# Recognition of a TfoX N-terminal domain by an antibody Fv

The surface covered by this Fv belongs to a TfoX N-terminal domain-containing protein from Micrococcales. It combines a methionine-rich patch of strands and loops with a long, arginine-rich loop. Nothing here is measured: structures and effects on binding are all computed.

Target sequence: MTEPDPAELFEDVVEALTAQGARSGRMMGRPMLSIGGRMLACLDDGVLGVRLGAGSAEHTAALALPDSALFSPGRSRRQFRDWVALAPTAGEHWVPYAEAALRRLTA

Starting Fv: VH: EVQLVESGGDLVKPGGSLKLSCAASGFTFSSYFMSWVRQTPDKRLEWVATIDNDGDNKYYPDSVKGRFTISRDNAKNTLYLQMSSLKSEDSAMYYCARISDSFAFYFDYWGQGTLVTVSA VL: DIVMTQSPSSLTVTAGEKVTMSCTSSQSLLSLMFGEEALTWYQQKPGQPPKVLIYWADFRASGVPDRFTGSGSGTDFTLTISSVQAEDLAVYYCQNSINYSSTFGGGTKLELK

In silico complex, binder last:
């Protein structure tokens, strides 16, 4: 089984989230989604970073997925506590968690 | 090993022009935003210019806007700063700097600098 | 432009002492885009270019000893050296790193007695 293409998975995230009012763009060359000037998700080095908020049920559940971790943008080792990195092998989870991030930032 | 090597610093008269170069190696140059940062004789640091990874967007503080132009040649791994209408206030050590890819706009690698002196 | 102010401008201390220096910004450095504090500290030793010491306010760059600690939020930030060593003789600069328009503090020069 070939690994899913992260760029194609992210296109599905963009379609779903822009339909709900998110804006797509780039930050330092990386595709991203934002709402109200706040980034909710980005594609970085083949993983989806999603802003779920430390302490939320969605954050805990996302971290339990295979190959997930706290998100570290770029080549930095600094993990963003509120953010989870999702692997392409968890691609079916990308849209639902991006939607959770959107709900959290618009609540 | 990331290396940034500046060149082109010189003594120039007020109103003159000068072009600085920075040769980059040890990283994928076209993936990074690049900057020039200068240090004046009183040791203050001043950001001078930033260019995005493709060269499509360029940013300057008001102090140099309209007089300085940042550019890059990704095929040659080289960053440039074209300076014109130089003033004595532009005298400084000019550093080539790489902006980190960590979403913060800090300079994770600096060159050794090239000295520009503007005096009559 | 965001104005960065450092204090004190210089410190003279004995090796082994704890040193604290401050950096204040005219506007909050909390990046609403990321929810993180976009403040960077640099160390510049004599005759060398600046070197990143701490970024995102409190995260040490690779190879930086754990005696260096960054802290603070909003507009008020602190760099602490828990036990100053001879090799820490340098000027320390803070930098607003929230967007492409960078501004630096005036520096704190650390000298040893």
């Amino acid at each position: 089984m070939t690994e899913p293409d992260p760029a194609e998975l992210f296109e599905d995230v963009v379609e779903a989230l822009t339909a709900q009012g998110a804006r797509s763009g780039r930050m330092m060359g990386r595709p991203m989604l934002s709402i109200g000037g706040r980034m909710l998700a980005c594609l970085d080095d083949g993983v989806l970073g999603v802003r779920l908020g430390a302490g939320s049920a969605e954050h805990t559940a996302a971290l339990a997925l295979p190959d997930s971790a706290l998100f570290s943008p770029g080549r930095s080792r600094r993990q963003f506590r509120d953010w989870v990195a999702l692997a392409p092998t968890a691609g079916e989870h990308w849209v639902p968690y991006a939607e959770a991030a959107l709900r959290r930032l618009t609540a | 090993e990331v290396q940034l090597v500046e060149s082109g610093g010189d003594l120039v008269k007020p109103g003159g022009s000068l072009k600085l170069s920075c040769a980059a190696s040890g990283f994928t140059f076209s993936s990074y935003f690049m900057s020039w940062v200068r240090q004046t004789p009183d040791k203050r640091l001043e950001w001078v210019a930033t260019i995005d990874n493709d060269g499509d967007n360029k940013y300057y503080p008001d102090s140099v806007k309209g007089r300085f132009t940042i550019s890059r040649d990704n095929a040659k791994n080289t960053l440039y700063l074209q300076m014109s209408s130089l003033k004595s206030e532009d005298s400084a050590m000019y550093y080539c700097a790489r902006i980190s890819d960590s979403f913060a706009f800090y300079f994770d690698y600096w060159g050794q600098g090239t000295l520009v002196t503007v005096s009559a | 432009d965001i104005v960065m102010t450092q204090s004190p401008s210089s410190l003279t201390v004995t090796a082994g002492e704890k040193v604290t220096m401050s950096c204040t910004s005219s506007q909050s450095l909390l990046s609403l885009m990321f929810g993180e504090e976009a403040l960077t500290w640099y160390q510049q030793k004599p005759g060398q270019p600046p070197k990143v010491l701490i970024y995102w306010a409190d995260f040490r760059a690779s190879g930086v000893p754990d005696r260096f600690t960054g802290s603070g939020s909003g507009t008020d930030f602190t760099l602490t050296i828990s036990s100053v060593q001879a090799e820490d003789l340098a000027v320390y600069y803070c930098q607003n790193s929230i967007n492409y328009s960078s501004t630096f503090g005036g520096g704190t020069k650390l000298e040893l007695k």

Numbering is sequential along each chain and follows no antibody scheme. Binder residues are marked VH or VL, and unmarked residues in the contact descriptions are the target's. Each design is built on, and compared with, the current lead, initially the starting Fv.

## 1. VL Phe59→Asn

The VL Phe59→Asn replacement, in CDR-L2, is predicted to hurt binding severely. Phenylalanine lies against the target's Arg77 and Arg78. Asparagine touches and hydrogen-bonds to Arg78 but leaves Arg77, and VL Met33 loses its backbone bond to Met39. A small amide seems a poor substitute for a ring that spans two arginines.

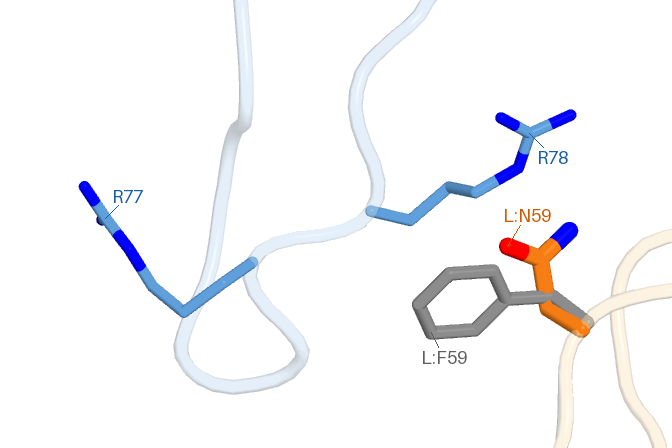
VL Phe59→Asn beside Arg77 and Arg78, with the old side chain gray, the new one orange and target residues blue. Here and below, any dashes link polar atoms that lie close in one sampled model; the text goes by what most predictions agree on, which may be fewer bonds.

## 2. VH Ile99→Glu

In the VH Ile99→Glu variant, the modelled hold on the target is much weaker. This CDR-H3 isoleucine only grazes Met28. The glutamate variant yields no reliable bound structure, so its contacts cannot explain the loss, although charge may be unwelcome in a nonpolar setting.

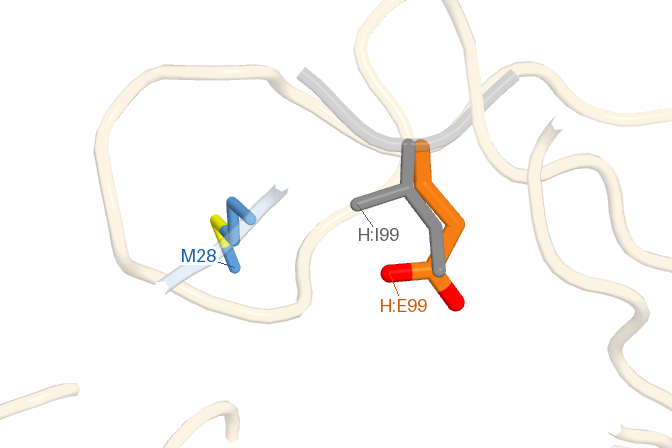
VH Ile99→Glu near the target's Met28.

## 3. VL Leu32→Ile/Met33→Leu

By the model's reckoning, VL Leu32→Ile/Met33→Leu binds more weakly than the current lead. In CDR-L1, VL residue 32 loses its backbone hydrogen bond to Arg51. VL residue 33 keeps its backbone bonds to Met39 and Arg51 but trades packing against Gly37, Arg38 and Met39 for Met27. This design alone cannot apportion the loss.

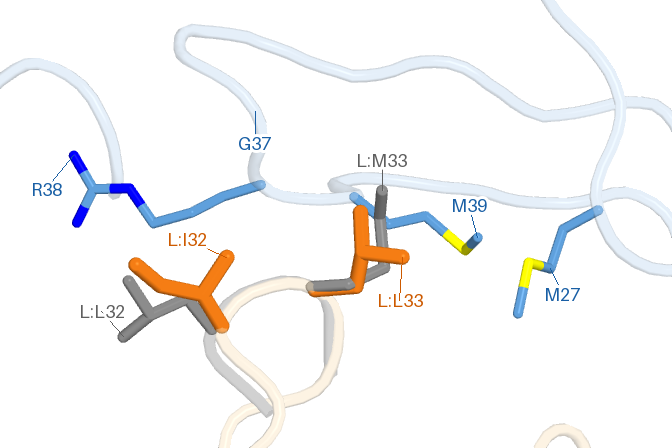
VL Leu32→Ile/Met33→Leu with Met27, Gly37, Arg38 and Met39.

## 4. VH Ala104→Gly/VL Phe34→Val

With VH Ala104→Gly/VL Phe34→Val, the Fv is likely a better binder than the current lead. VH residue 104, in CDR-H3, just brushes Met28 in either form. VL Phe34 contacts Met27, Met39 and Phe80, whereas valine retains only Phe80.

VH Phe103 now reaches Met39 and Phe80 and leaves Met28, while VH Asp101 loses its salt bridge to Arg30. Smaller neighbors may let VH Phe103 settle differently, but neither replacement can be credited alone. Both are carried forward.

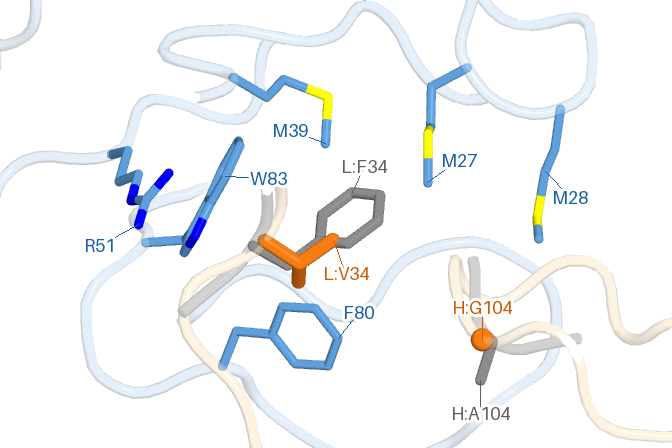
VH Ala104→Gly/VL Phe34→Val with Met27, Met28, Met39 and Phe80.

## 5. VL Phe59→Leu

Once VL Phe59→Leu is made, the binder is expected to grip more loosely than the current lead. Leucine keeps Arg78 but, like asparagine, misses Arg77, and VL Tyr55 loses its hydrogen bond to Ser76. Hydrophobicity alone apparently does not replace the flat aromatic face.

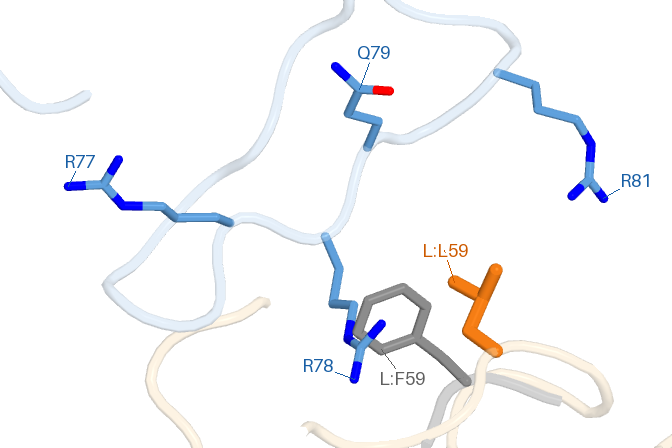
VL Phe59→Leu beside Arg77 and Arg78.

## 6. VL Glu36→Ile

Bearing VL Glu36→Ile, the Fv is predicted to bind far less strongly. This CDR-L1 glutamate rests on Phe80 and forms a salt bridge with Arg78. Isoleucine preserves only the nonpolar contact, and the bond from VL Leu32 to Arg51 also disappears. The carboxylate probably matters beside so basic a loop.

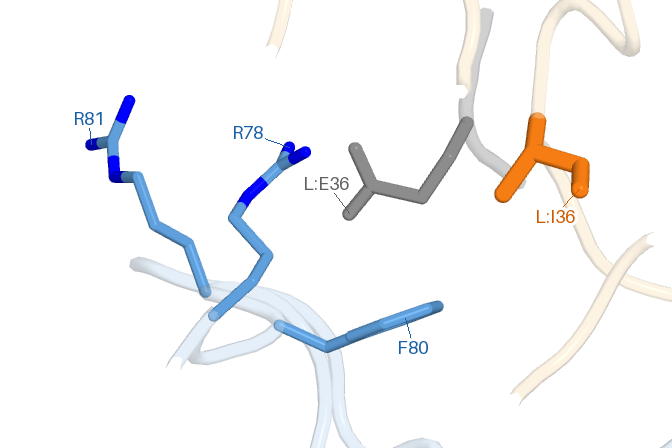
VL Glu36→Ile with Arg78, Phe80 and Arg81.

## 7. VL Gly35→Ile

The VL Gly35→Ile change sharply impairs predicted binding. Glycine makes only glancing contact with Arg51, and the variant cannot be placed on the target with confidence. CDR-L1 may need glycine's backbone freedom or small size, but no contacts are available to confirm this.

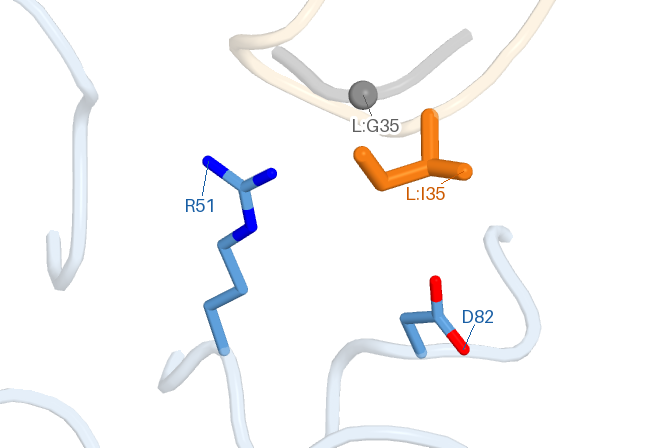
VL Gly35→Ile near Arg51 and Asp82.

## 8. VL Phe59→Tyr

In the VL Phe59→Tyr variant, the computed hold is far weaker. Tyrosine remains against Arg78 but loses Arg77, so aromaticity is not sufficient either. All three replacements here give up Arg77, suggesting a specific fit for phenylalanine, though the contacts do not explain why one hydroxyl costs so much.

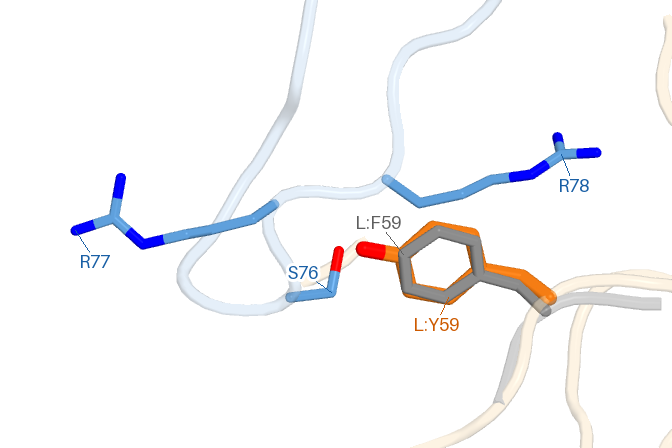
VL Phe59→Tyr with Ser76, Arg77 and Arg78.

## 9. VH Ser102→Glu/VL Tyr55→Met

The model rates VH Ser102→Glu/VL Tyr55→Met about as good a binder as the current lead. In CDR-H3, glutamate packs against Pro73, which serine only skims. In the VL framework, methionine forfeits tyrosine's hydrogen bond to Ser76, and VL Asp58 loses its salt bridge to Arg78. Gains and losses may cancel, and neither replacement is kept.

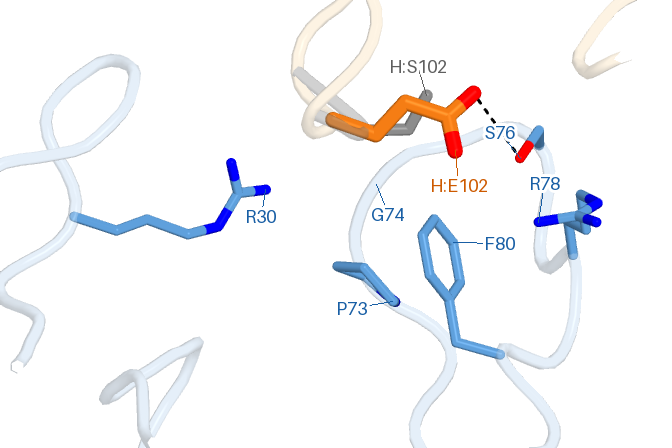
VH Ser102→Glu with Arg30, Pro73 and Ser76.

## 10. VH Ser102→Asn

VH Ser102→Asn likely gives a better binder than the current lead. Serine lies at the fringe of Arg30, Pro73, Ser76 and Phe80. Asparagine fits against Pro73 and Ser76 and hydrogen-bonds to the latter. Its slightly longer polar side chain appears to close a gap, and it is carried forward.

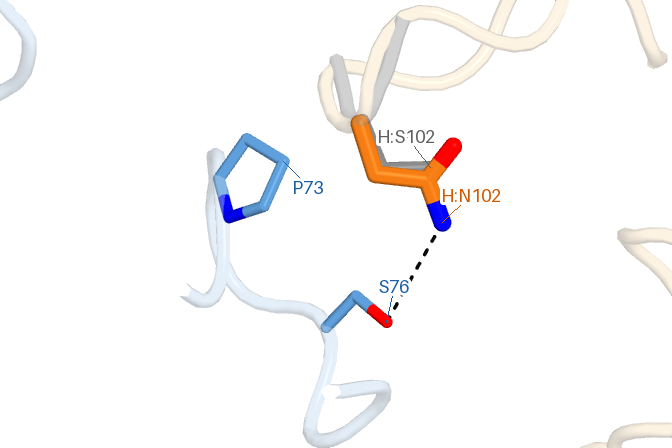
VH Ser102→Asn with Pro73 and Ser76.

## 11. VH Asp101→Asn/VL Asp58→Gly

Once VH Asp101→Asn/VL Asp58→Gly is made, the predicted grip is much looser. In CDR-H3, asparagine touches Arg30 and Gly74 and forms a backbone bond to Gly74, but the aspartate's hydrogen bonds to Arg30 and Arg75 are gone. In CDR-L2, glycine abandons the Arg78 salt bridge. VH Asn102 also releases Ser76's hydrogen bond. Removing two acids plausibly spoils the charge match, though their shares cannot be separated.

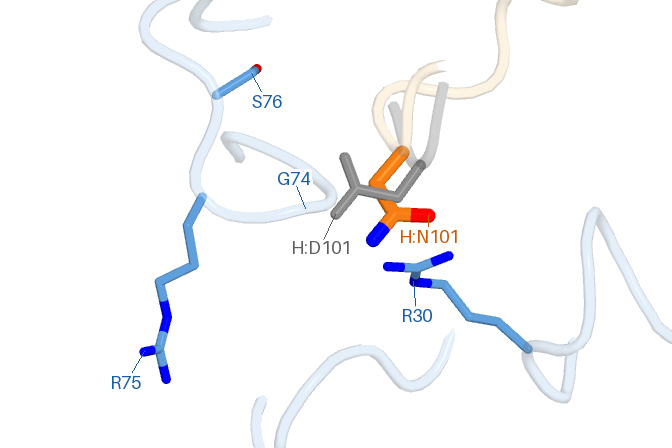
VH Asp101→Asn with Arg30, Gly74 and Arg75.

## 12. VL Glu36→Tyr

Bearing VL Glu36→Tyr, the Fv binds less strongly in the model. Tyrosine keeps Phe80 and adds hydrogen bonds to the backbone of Arg81 and Asp82, but loses the Arg78 salt bridge. VL Val34 also loses a backbone bond to Trp83. As with isoleucine, a neutral residue seems unable to make up for the charge pair.

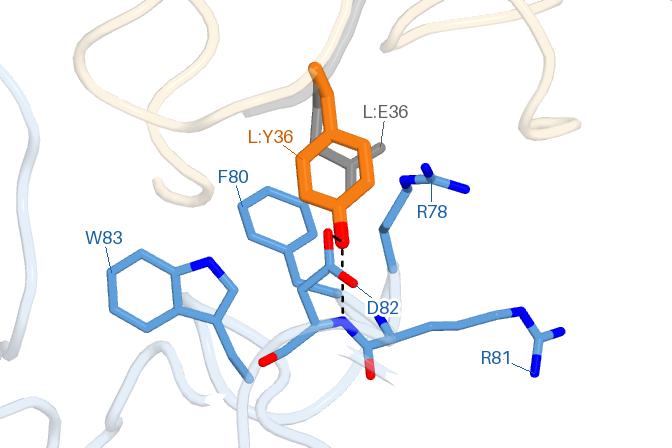
VL Glu36→Tyr with Arg78, Phe80, Arg81 and Asp82.

## 13. VL Asp58→Leu

The VL Asp58→Leu replacement is predicted to hurt binding greatly. Aspartate pairs with Arg78, whereas leucine finds no stable contact. VL Glu36, VL Tyr55 and VL Phe59 also lose interactions with Phe80, Ser76 and Arg77, respectively. The acid may help position this whole target loop.

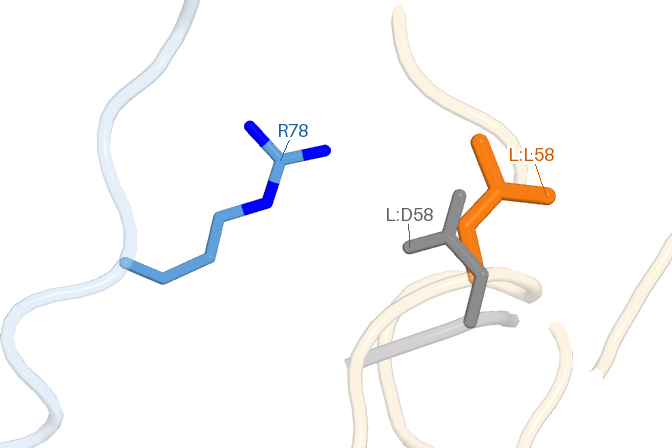
VL Asp58→Leu beside Arg78.

## 14. VL Met33→Leu

In the VL Met33→Leu variant, the predicted hold is stronger. Leucine gives up Gly37 and Arg38 but retains packing against Met27 and Met39, along with both backbone bonds. VL Val34 gains contact with Trp83, VL Glu36 bonds to the Arg81 backbone, and VH Phe103 exchanges Phe71 and Phe80 for Met28.

The more compact side chain may seat CDR-L1 better, and it is kept. The result points to VL Leu32→Ile as the liability in design 3, although the background has since changed.

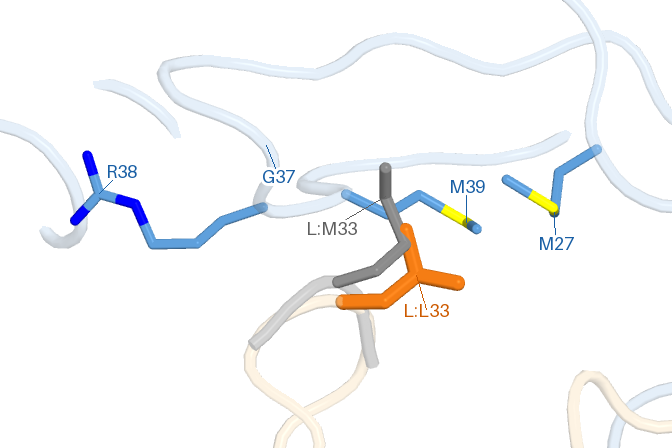
VL Met33→Leu with Met27, Gly37, Arg38 and Met39.

## 15. VH Asp101→Glu

By the model's reckoning, VH Asp101→Glu is a far weaker binder than the current lead. Glutamate keeps the backbone bond to Arg30 and adds a salt bridge to it, but loses contact with Gly74 and the hydrogen bond to the Arg75 backbone. Since charge is conserved, the extra methylene probably puts the carboxylate out of register with that loop.

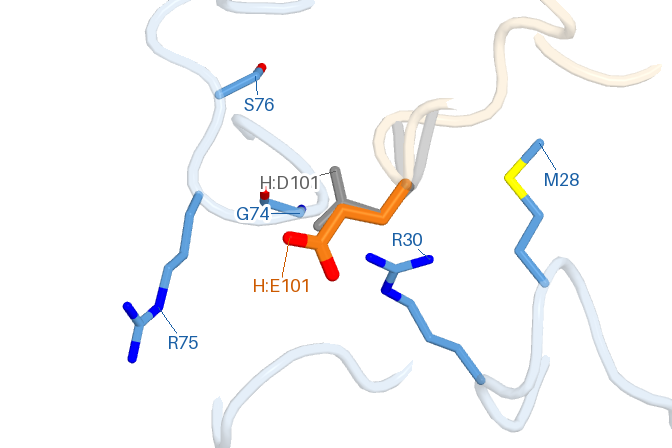
VH Asp101→Glu with Arg30, Gly74 and Arg75.

## What this target asks of a binder

The best Fv is design 14, carrying VH Ser102→Asn/Ala104→Gly and VL Met33→Leu/Phe34→Val. It has a confidently modelled interface and is predicted to bind far better than the starting Fv.

Final Fv: VH: EVQLVESGGDLVKPGGSLKLSCAASGFTFSSYFMSWVRQTPDKRLEWVATIDNDGDNKYYPDSVKGRFTISRDNAKNTLYLQMSSLKSEDSAMYYCARISDNFGFYFDYWGQGTLVTVSA VL: DIVMTQSPSSLTVTAGEKVTMSCTSSQSLLSLLVGEEALTWYQQKPGQPPKVLIYWADFRASGVPDRFTGSGSGTDFTLTISSVQAEDLAVYYCQNSINYSSTFGGGTKLELK

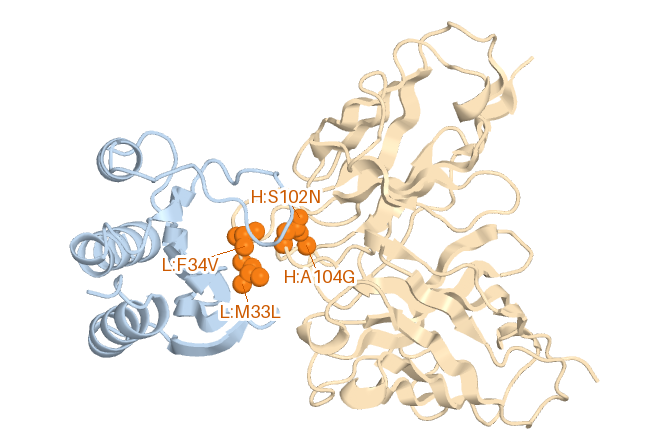
The final complex, with the target pale blue, the binder pale orange and side chains that differ from the start as orange spheres.

Over the methionine patch, the predictions favor nonpolar contact centered on VH Phe103, with VH Phe33 and VH Phe105 against Met28. Compact residues suit its surroundings: VL Leu33, and VL Val34 paired with VH Gly104. The backbone of VL Leu32 and VL Leu33 anchors CDR-L1 to Arg51 and Met39.

Along the basic loop, they favor acids at VL 36 and VL 58 flanking Arg78, with VL Trp56 against Arg78 and Phe80, and phenylalanine at VL 59 spanning Arg77 and Arg78. VH Asp101 and VH Asn102 supply short polar side chains for the stretch from Pro73 to Ser76.

The predictions argue against neutralizing those VL acids, lengthening VH Asp101, exchanging VL Phe59 even for tyrosine, introducing an acid at VH 99, or placing a bulky side chain at VL Gly35.